# Designing a minibinder for the cytochrome b6-f iron-sulfur subunit

The target is the iron-sulfur subunit of the cytochrome b6-f complex from Nitrospirota.

Target sequence: MYECLSEEELPRRGVRRLDIEIDNKGRRAAVFIVAHADKCFALSPVCTHLGCLVTFSRHNNAFICPCHGGKYDVEGSVIGGPPPQSLTRLPMRVDNGKVYIGLKV

Starting binder, 93 residues: NPEDEDDEEYLAREDKLYPEIAPLTKELIAEGIAIFRKLGPSKAAYKQVIAKFEDYARKADALARKHGIDPADNREVNMRYQIRYLRRVLREL

This is the structural model for those sequences.
Amino acid sequence: MYECLSEEELPRRGVRRLDIEIDNKGRRAAVFIVAHADKCFALSPVCTHLGCLVTFSRHNNAFICPCHGGKYDVEGSVIGGPPPQSLTRLPMRVDNGKVYIGLKV
Amino acid sequence: NPEDEDDEEYLAREDKLYPEIAPLTKELIAEGIAIFRKLGPSKAAYKQVIAKFEDYARKADALARKHGIDPADNREVNMRYQIRYLRRVLREL
């Protein structure tokens, strides 16, 4: 589990991309934090089609994979294109005012 | 501290950026589909796709700067992680 931000920094609405330092060599991993329907959760940016990384489009209110046009809603559910399954939900915990996210590195 | 209030200025700039970037994104997707259809998930395909993403990233960065957006902060387009990931896939083929 990686500490990534304070609880006060969690989005109240919408989608925030975070770049998390995963080692002391400056390697970073992207994750999305989503505040939707009174829930706050983390999504992997890895498209479930061929593993390209999605971006979030505010104008389409959707995650879009630039490799084959896969499209996911704010909860990570497939709404268009070739992806066979939802974006992976990442484990997320709040402990002592700090937010931790589980990543496979 | 939350940065929600500063987001309004950023979002206004992003709204001006979007009409210019969206056609480039659509073209990139179409080009990627065509390359993978022709060549499959081969080394040659990934080399071509990476080149297309690099060209797209240069154009997207220039457009972001035109609208006062640091390319590193561009929420609509951030291809740095994507290109690095594609290069990793290419090395492992």
């Amino acid at each position: 589990m990686y500490e990534c931000l304070s609880e006060e920094e969690l989005p109240r609405r919408g989608v925030r991309r975070l770049d998390i330092e995963i080692d002391n060599k400056g390697r970073r991993a992207a994750v999305f934090i989503v505040a939707h329907a009174d829930k706050c959760f983390a999504l992997s940016p890895v498209c479930t089609h061929l593993g390209c990384l999605v971006t979030f489009s505010r104008h389409n209110n959707a995650f879009i994979c630039p490799c084959h046009g896969g499209k996911y809603d704010v909860e990570g559910s497939v709404i268009g294109g070739p992806p066979p399954q939802s974006l992976t939900r990442l484990p997320m915990r709040v402990d002592n005012g700090k937010v931790y996210i589980g990543l496979k590195v | 501290n939350p940065e929600d209030e500063d987001d309004e200025e950023y979002l206004a700039r992003e709204d001006k950026l979007y009409p210019e970037i969206a056609p480039l994104t659509k073209e990139l997707i179409a080009e990627g589909i065509a390359i993978f259809r022709k060549l499959g998930p081969s080394k040659a395909a990934y080399k071509q796709v990476i080149a297309k993403f690099e060209d797209y990233a240069r154009k997207a960065d220039a457009l972001a700067r035109k609208h006062g957006i640091d390319p590193a902060d561009n929420r609509e387009v951030n291809m740095r992680y994507q290109i690095r990931y594609l290069r990793r896939v290419l090395r492992e083929l």

All structures and outcomes here are computed rather than measured, so real binding may differ.

## Around target L53 and P66

The first round tries Y85E. The binder's Y85 lies against target G51, C52 and L53 and hydrogen-bonds to the G51 backbone. Is this mutation bad news for predicted binding? No, neither good nor bad, and the starting design stays.

Of those partners, E85 keeps only L53, while binder R84 gains a hydrogen bond to the backbone of target R28. That gain may offset the losses.

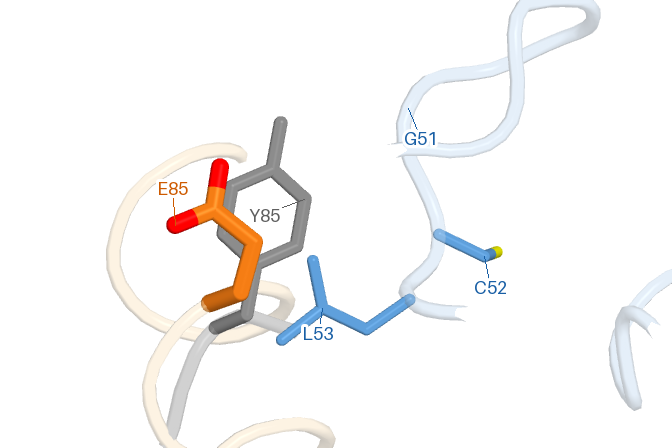
Y85E beside target G51, C52 and L53, with the old side chain gray, the new one orange and target residues blue. These views use one predicted model apiece and draw its polar contacts as dashes; only those that persist from model to model count as bonds in the text.

M79G removes a side chain in the binder's third helix that only grazes target T55. Does the prediction show a stronger binder, a weaker one or no change? A weaker one.

The variant has no reliable placement on the target. So slight a contact hardly explains this, though glycine's flexibility may destabilize the helix.

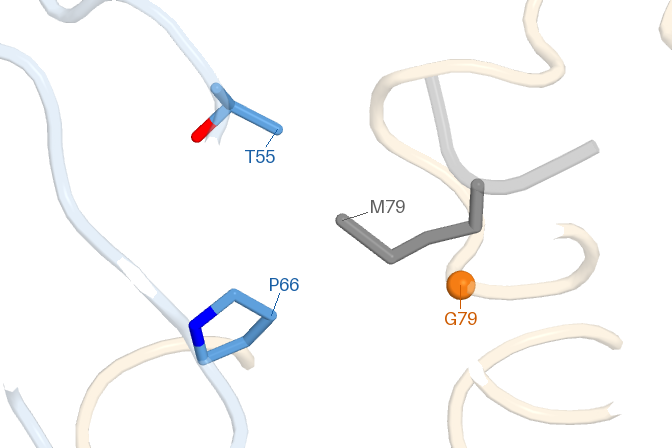
M79G near target T55 and P66.

G32R/F53D changes a glycine that brushes target C67 and a phenylalanine resting on target P66 and C67. Should the pair help, hurt or do neither? It hurts predicted binding.

No convincing complex forms. Putting a charge where an aromatic ring covers proline is probably costly, and arginine may be too bulky, but their effects cannot be separated.

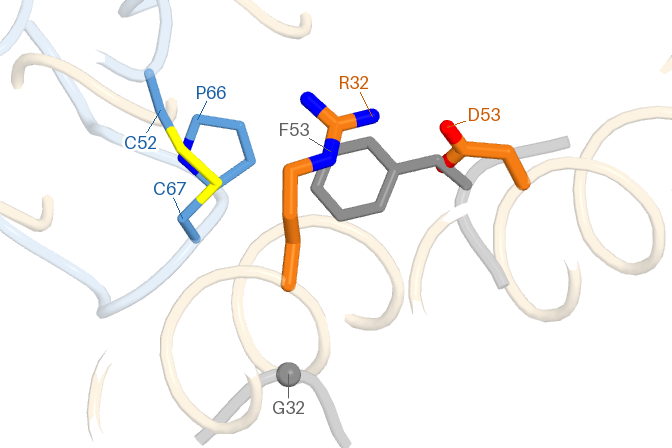
G32R/F53D laid onto the earlier design's pose, with target C52, P66 and C67.

## Target R58 and H59

Next comes D15M/Q82T. Binder D15 forms a salt bridge with target R58 and a hydrogen bond with H59. Binder Q82 touches target C52, L53 and P66 and bonds to the L53 backbone. Is replacing both bad news? Yes, predicted binding weakens.

The binder's position becomes uncertain. Methionine cannot form a salt bridge and threonine may be too short to reach the backbone, so either could be responsible.

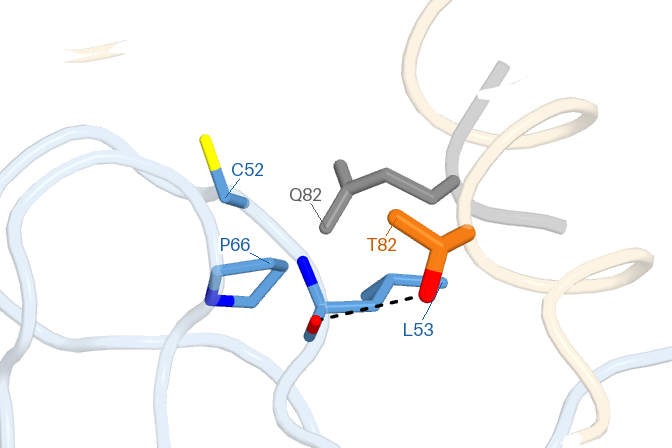
The Q82T mutation with target C52, L53 and P66.

D15E keeps the negative charge facing target R58 and H59 but adds a carbon to the side chain. Which bin does it belong in: stronger, weaker or unchanged? Weaker, by the prediction.

With no dependable structure to inspect, the reason is a guess, but reach seems to matter here as well as charge.

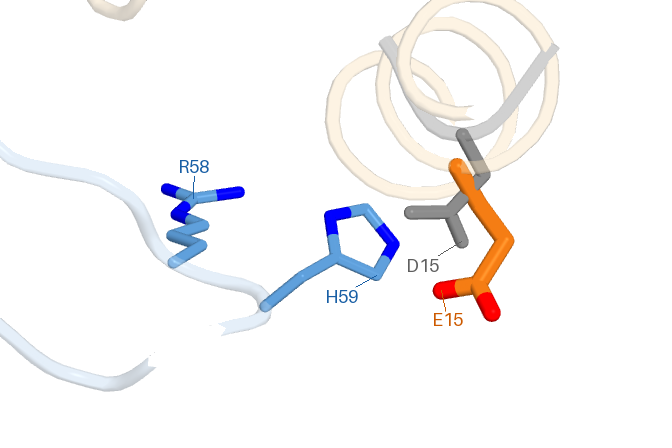
D15E next to target R58 and H59.

L11E/L28F replaces two leucines in the first helix. L11 leans on target R58 and hydrogen-bonds to it through its own backbone, while L28 skims target P66. Helpful, harmful or neutral? Harmful to modelled binding.

The variant finds no clear docking position. Glutamate may support the arginine's hydrocarbon stem poorly, or phenylalanine may crowd its neighbors.

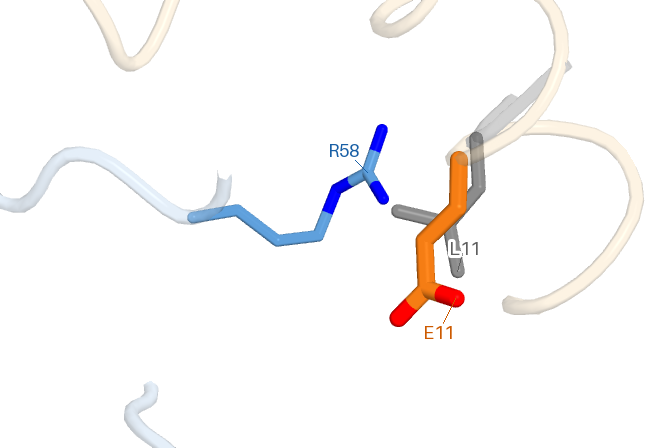
L11E overlaid on the earlier design's pose, beside target R58.

## The strand carrying target R17 and D19

In N78V/Y81A, the outgoing asparagine touches target R17, and the tyrosine contacts target D19 and R28, hydrogen-bonding to D19. Is this bad news for the binder? Yes, it is expected to bind less well.

No trustworthy arrangement emerges. Neither new side chain can hydrogen-bond, which may suit this charged patch poorly, though neither is tested alone.

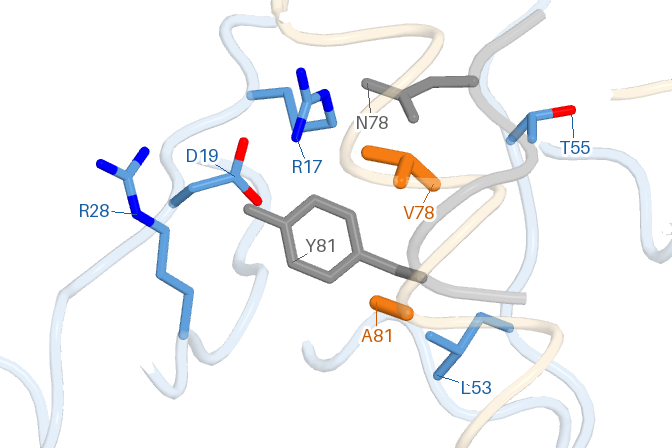
N78V/Y81A with target R17, D19, R28, L53 and T55.

R75Q/Y81P replaces that same tyrosine, along with a loop arginine that scarcely reaches target F56. Stronger binder, weaker binder or no change? A far stronger one in the prediction, and it becomes the best design so far.

Q75 hydrogen-bonds to the backbone of target V15 and R17, and its own backbone bonds to target R17 and T55. P81 rests on R17. Elsewhere, binder Y46, N78 and Q82 gain hydrogen bonds to target G51, R17 and V54 respectively, while binder E76 loses its bonds to target R58 and H59.

Glutamine's amide both donates and accepts hydrogen bonds, a good match for exposed strand backbone, and proline may stiffen the start of the third helix. The credit belongs to the pair, and both are carried forward.

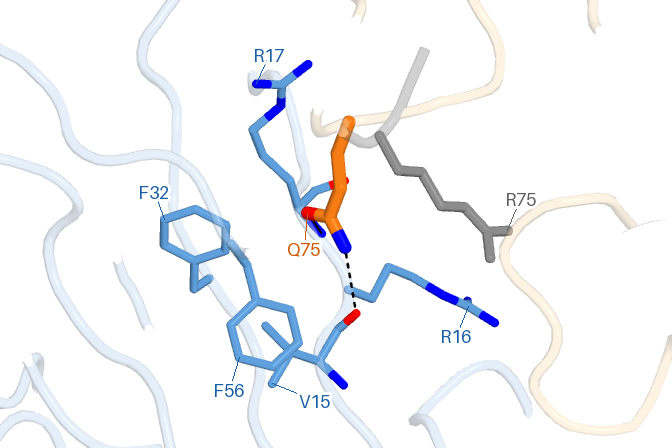
R75Q among target V15, R16, R17, F32 and F56.

## The helices facing target L53 and R58

D15Q/Q82Y alters the aspartate paired with target R58 and H59, and the glutamine that now touches target L53 and bonds to the V54 backbone. Does it help, hurt or leave things alone? It hurts predicted binding badly.

The complex can no longer be modelled with confidence. The lost charge, the bulky new ring or both could be the cause.

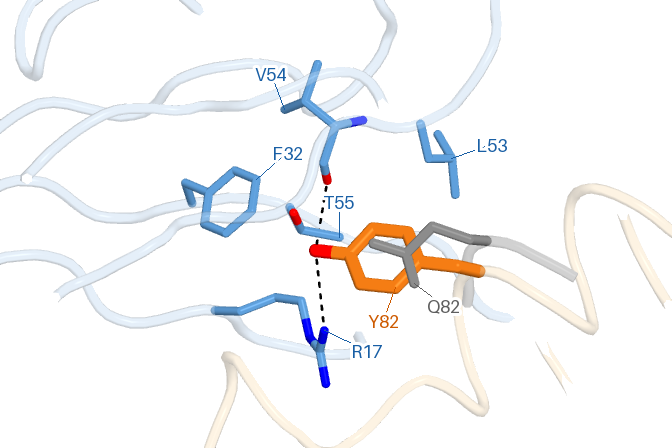
Q82Y with target R17, F32, L53, V54 and T55.

Y85L shrinks the tyrosine that now covers target V46, G51, C52 and L53. Is that bad news for predicted binding? Yes, very bad.

Leucine reaches only C52 and L53, and binder Y46 and Q75 lose hydrogen bonds to target G51 and R17. Since the starting design tolerates Y85E, the ring's broad coverage seems to matter chiefly in the arrangement that comes with R75Q/Y81P.

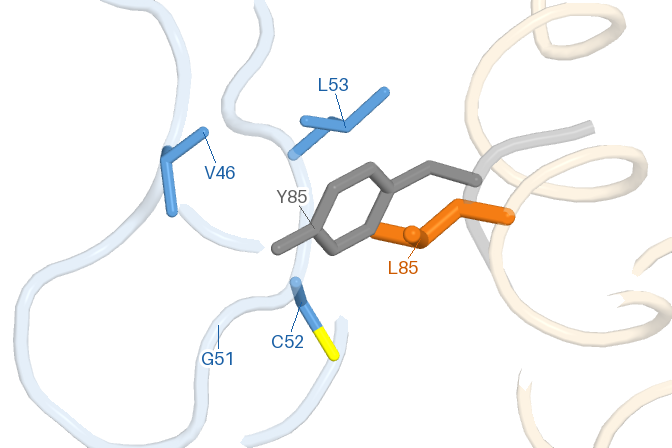
Y85L against target V46, G51, C52 and L53.

E14Q removes the charge from a glutamate that forms a salt bridge with target R58. Where does this round fall: stronger, weaker or unchanged? Predicted binding is far weaker.

Q14 hardly meets R58, and binder Y46 and R84 lose contacts with target G51 and R28. Glutamine is nearly the same shape as glutamate, which points to charge as the important property.

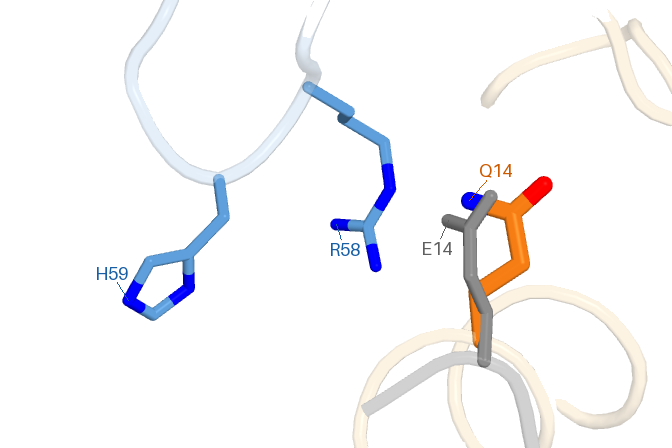
E14Q beside target R58 and H59.

E5L/Q82L puts leucine in place of a glutamate bonded to the backbone of target R13 and the glutamine bonded to that of target V54. Help, harm or neither? Severe harm to computed binding.

L5 makes no lasting contact. L82 nestles against target C52, L53 and P66, but binder Y46 and Q75 again lose hydrogen bonds. Extra nonpolar contact apparently cannot repay the polar losses, although the blame may be shared.

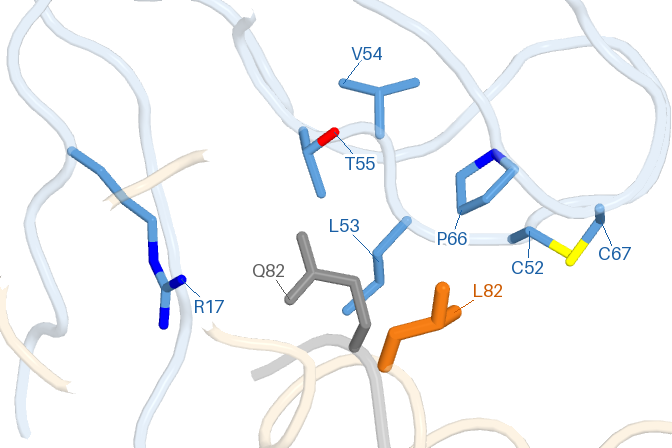
Q82L and its surroundings, including target C52, L53, V54 and P66.

E14V swaps the glutamate paired with target R58 for a short, nonpolar side chain. Is this bad news? Yes, expected binding falls sharply.

Valine only brushes target R58 and H59, and the backbone of binder L11 loses its bond to R58. As with E14Q, the missing salt bridge is the likely cause.

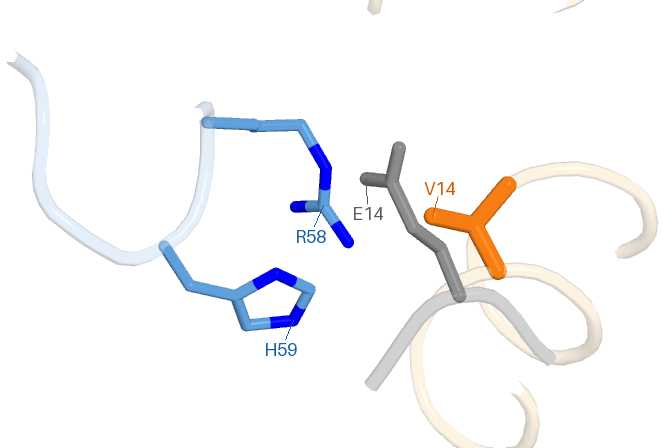
E14V near target R58 and H59.

## The loop around target P66

I29R changes an isoleucine seated on target P66 and G69. Is the modelled binder stronger, weaker or the same? Much weaker.

It has no well-defined place on the target. A long, charged side chain probably fits poorly where a compact hydrophobic one covers the proline.

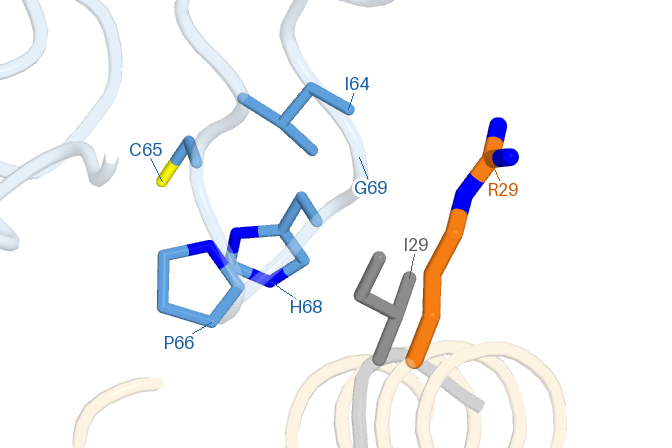
I29R with target I64, C65, P66, H68 and G69.

G32N adds a side chain where glycine makes only glancing contact with target C67. Does it help, hurt or make no difference? It helps predicted binding, and joins R75Q/Y81P in the best design so far.

N32 hydrogen-bonds to the backbone of target P66 and sits against C67. Binder Q82 shifts its backbone partner from target V54 to L53, and binder Q75 gives up its bond to target T55. Asparagine probably fills a small gap while satisfying a backbone group, a job for which the arginine in G32R/F53D may be too large.

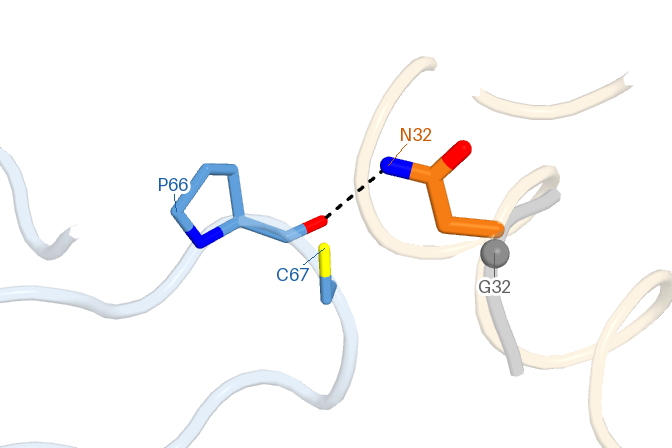
G32N next to target P66 and C67.

## Backbone contacts at target L53, R28 and R17

Q82I replaces the glutamine that touches target L53 and bonds to its backbone. Is the swap bad news for predicted binding? Yes, by a wide margin.

Isoleucine contacts target L53 and P66, but its side chain cannot hydrogen-bond, and binder Y46 and Q75 lose bonds too. This single mutation suggests that the amide matters, consistent with the paired mutations at this position.

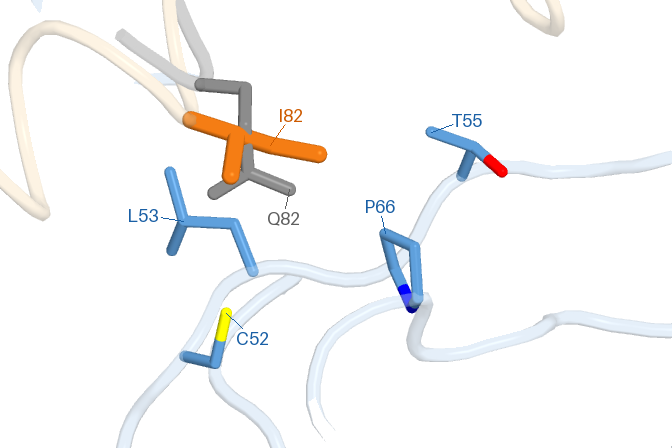
Q82I with target C52, L53, T55 and P66.

Q82A/R84Q trims that glutamine and replaces an arginine that forms a salt bridge with target D19 and bonds to the backbone of target R28. Stronger, weaker or unchanged? Far weaker in the prediction.

A82 just grazes target L53, and Q84 finds no stable partner. Each position gives up a polar anchor, so either could account for the drop.

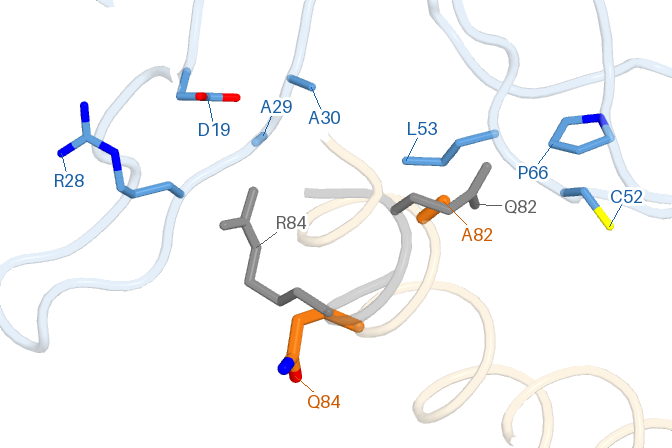
Q82A/R84Q with target residues including D19, R28, C52 and L53.

Q75K/R84K puts lysine in place of the same arginine and of the glutamine that holds the backbone of target V15 and R17. Helpful, harmful or neutral? Very harmful to expected binding.

K75 still bonds to V15 and adds a backbone hydrogen bond with target F56, but no longer bonds to R17. K84 has no steady contact despite keeping its charge. Lysine probably cannot reproduce the bonding geometry of either side chain, though the two effects are not isolated.

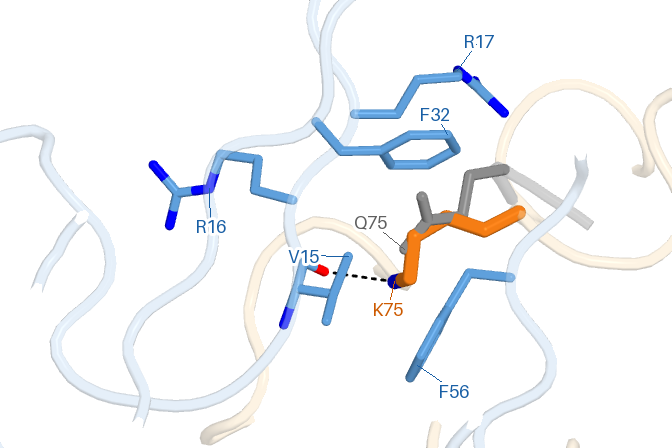
Q75K among target V15, R16, R17, F32 and F56.

## What this target wants from a binder

The best design overall carries G32N/R75Q/Y81P and is predicted to bind far better than the start.

Its sequence: NPEDEDDEEYLAREDKLYPEIAPLTKELIAENIAIFRKLGPSKAAYKQVIAKFEDYARKADALARKHGIDPADNQEVNMRPQIRYLRRVLREL

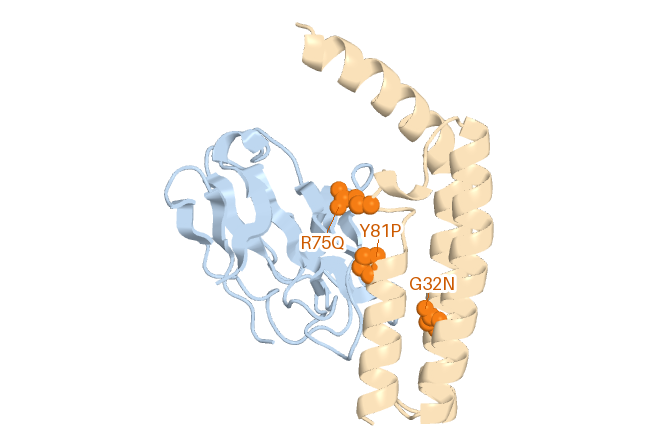
The whole final complex, with the target pale blue, the binder pale orange and the side chains that differ from the start as orange spheres.

The predictions favor amide side chains that reach the target's backbone: binder N32 at target P66, Q82 at target L53, and Q75 at target V15 and R17. The last arrives together with binder P81, which rests on R17.

They also favor precisely placed charges, with binder E14 and D15 facing target R58 and, on less direct evidence, binder R84 facing target D19. Hydrophobic binder residues I29, I33, F36 and F53 cover the target loop from P66 to H68. Binder Y85 spreads over target V46 and G51 to L53, beside a hydrogen bond from binder Y46 to G51 that many poorer variants lose.

The clearest things to avoid, judging by single binder mutations, are neutralizing E14, lengthening D15, putting arginine at 29 or glycine at 79, making Q82 hydrophobic, and reducing Y85 to leucine. In these predictions, even a swap that preserves shape or charge can be costly.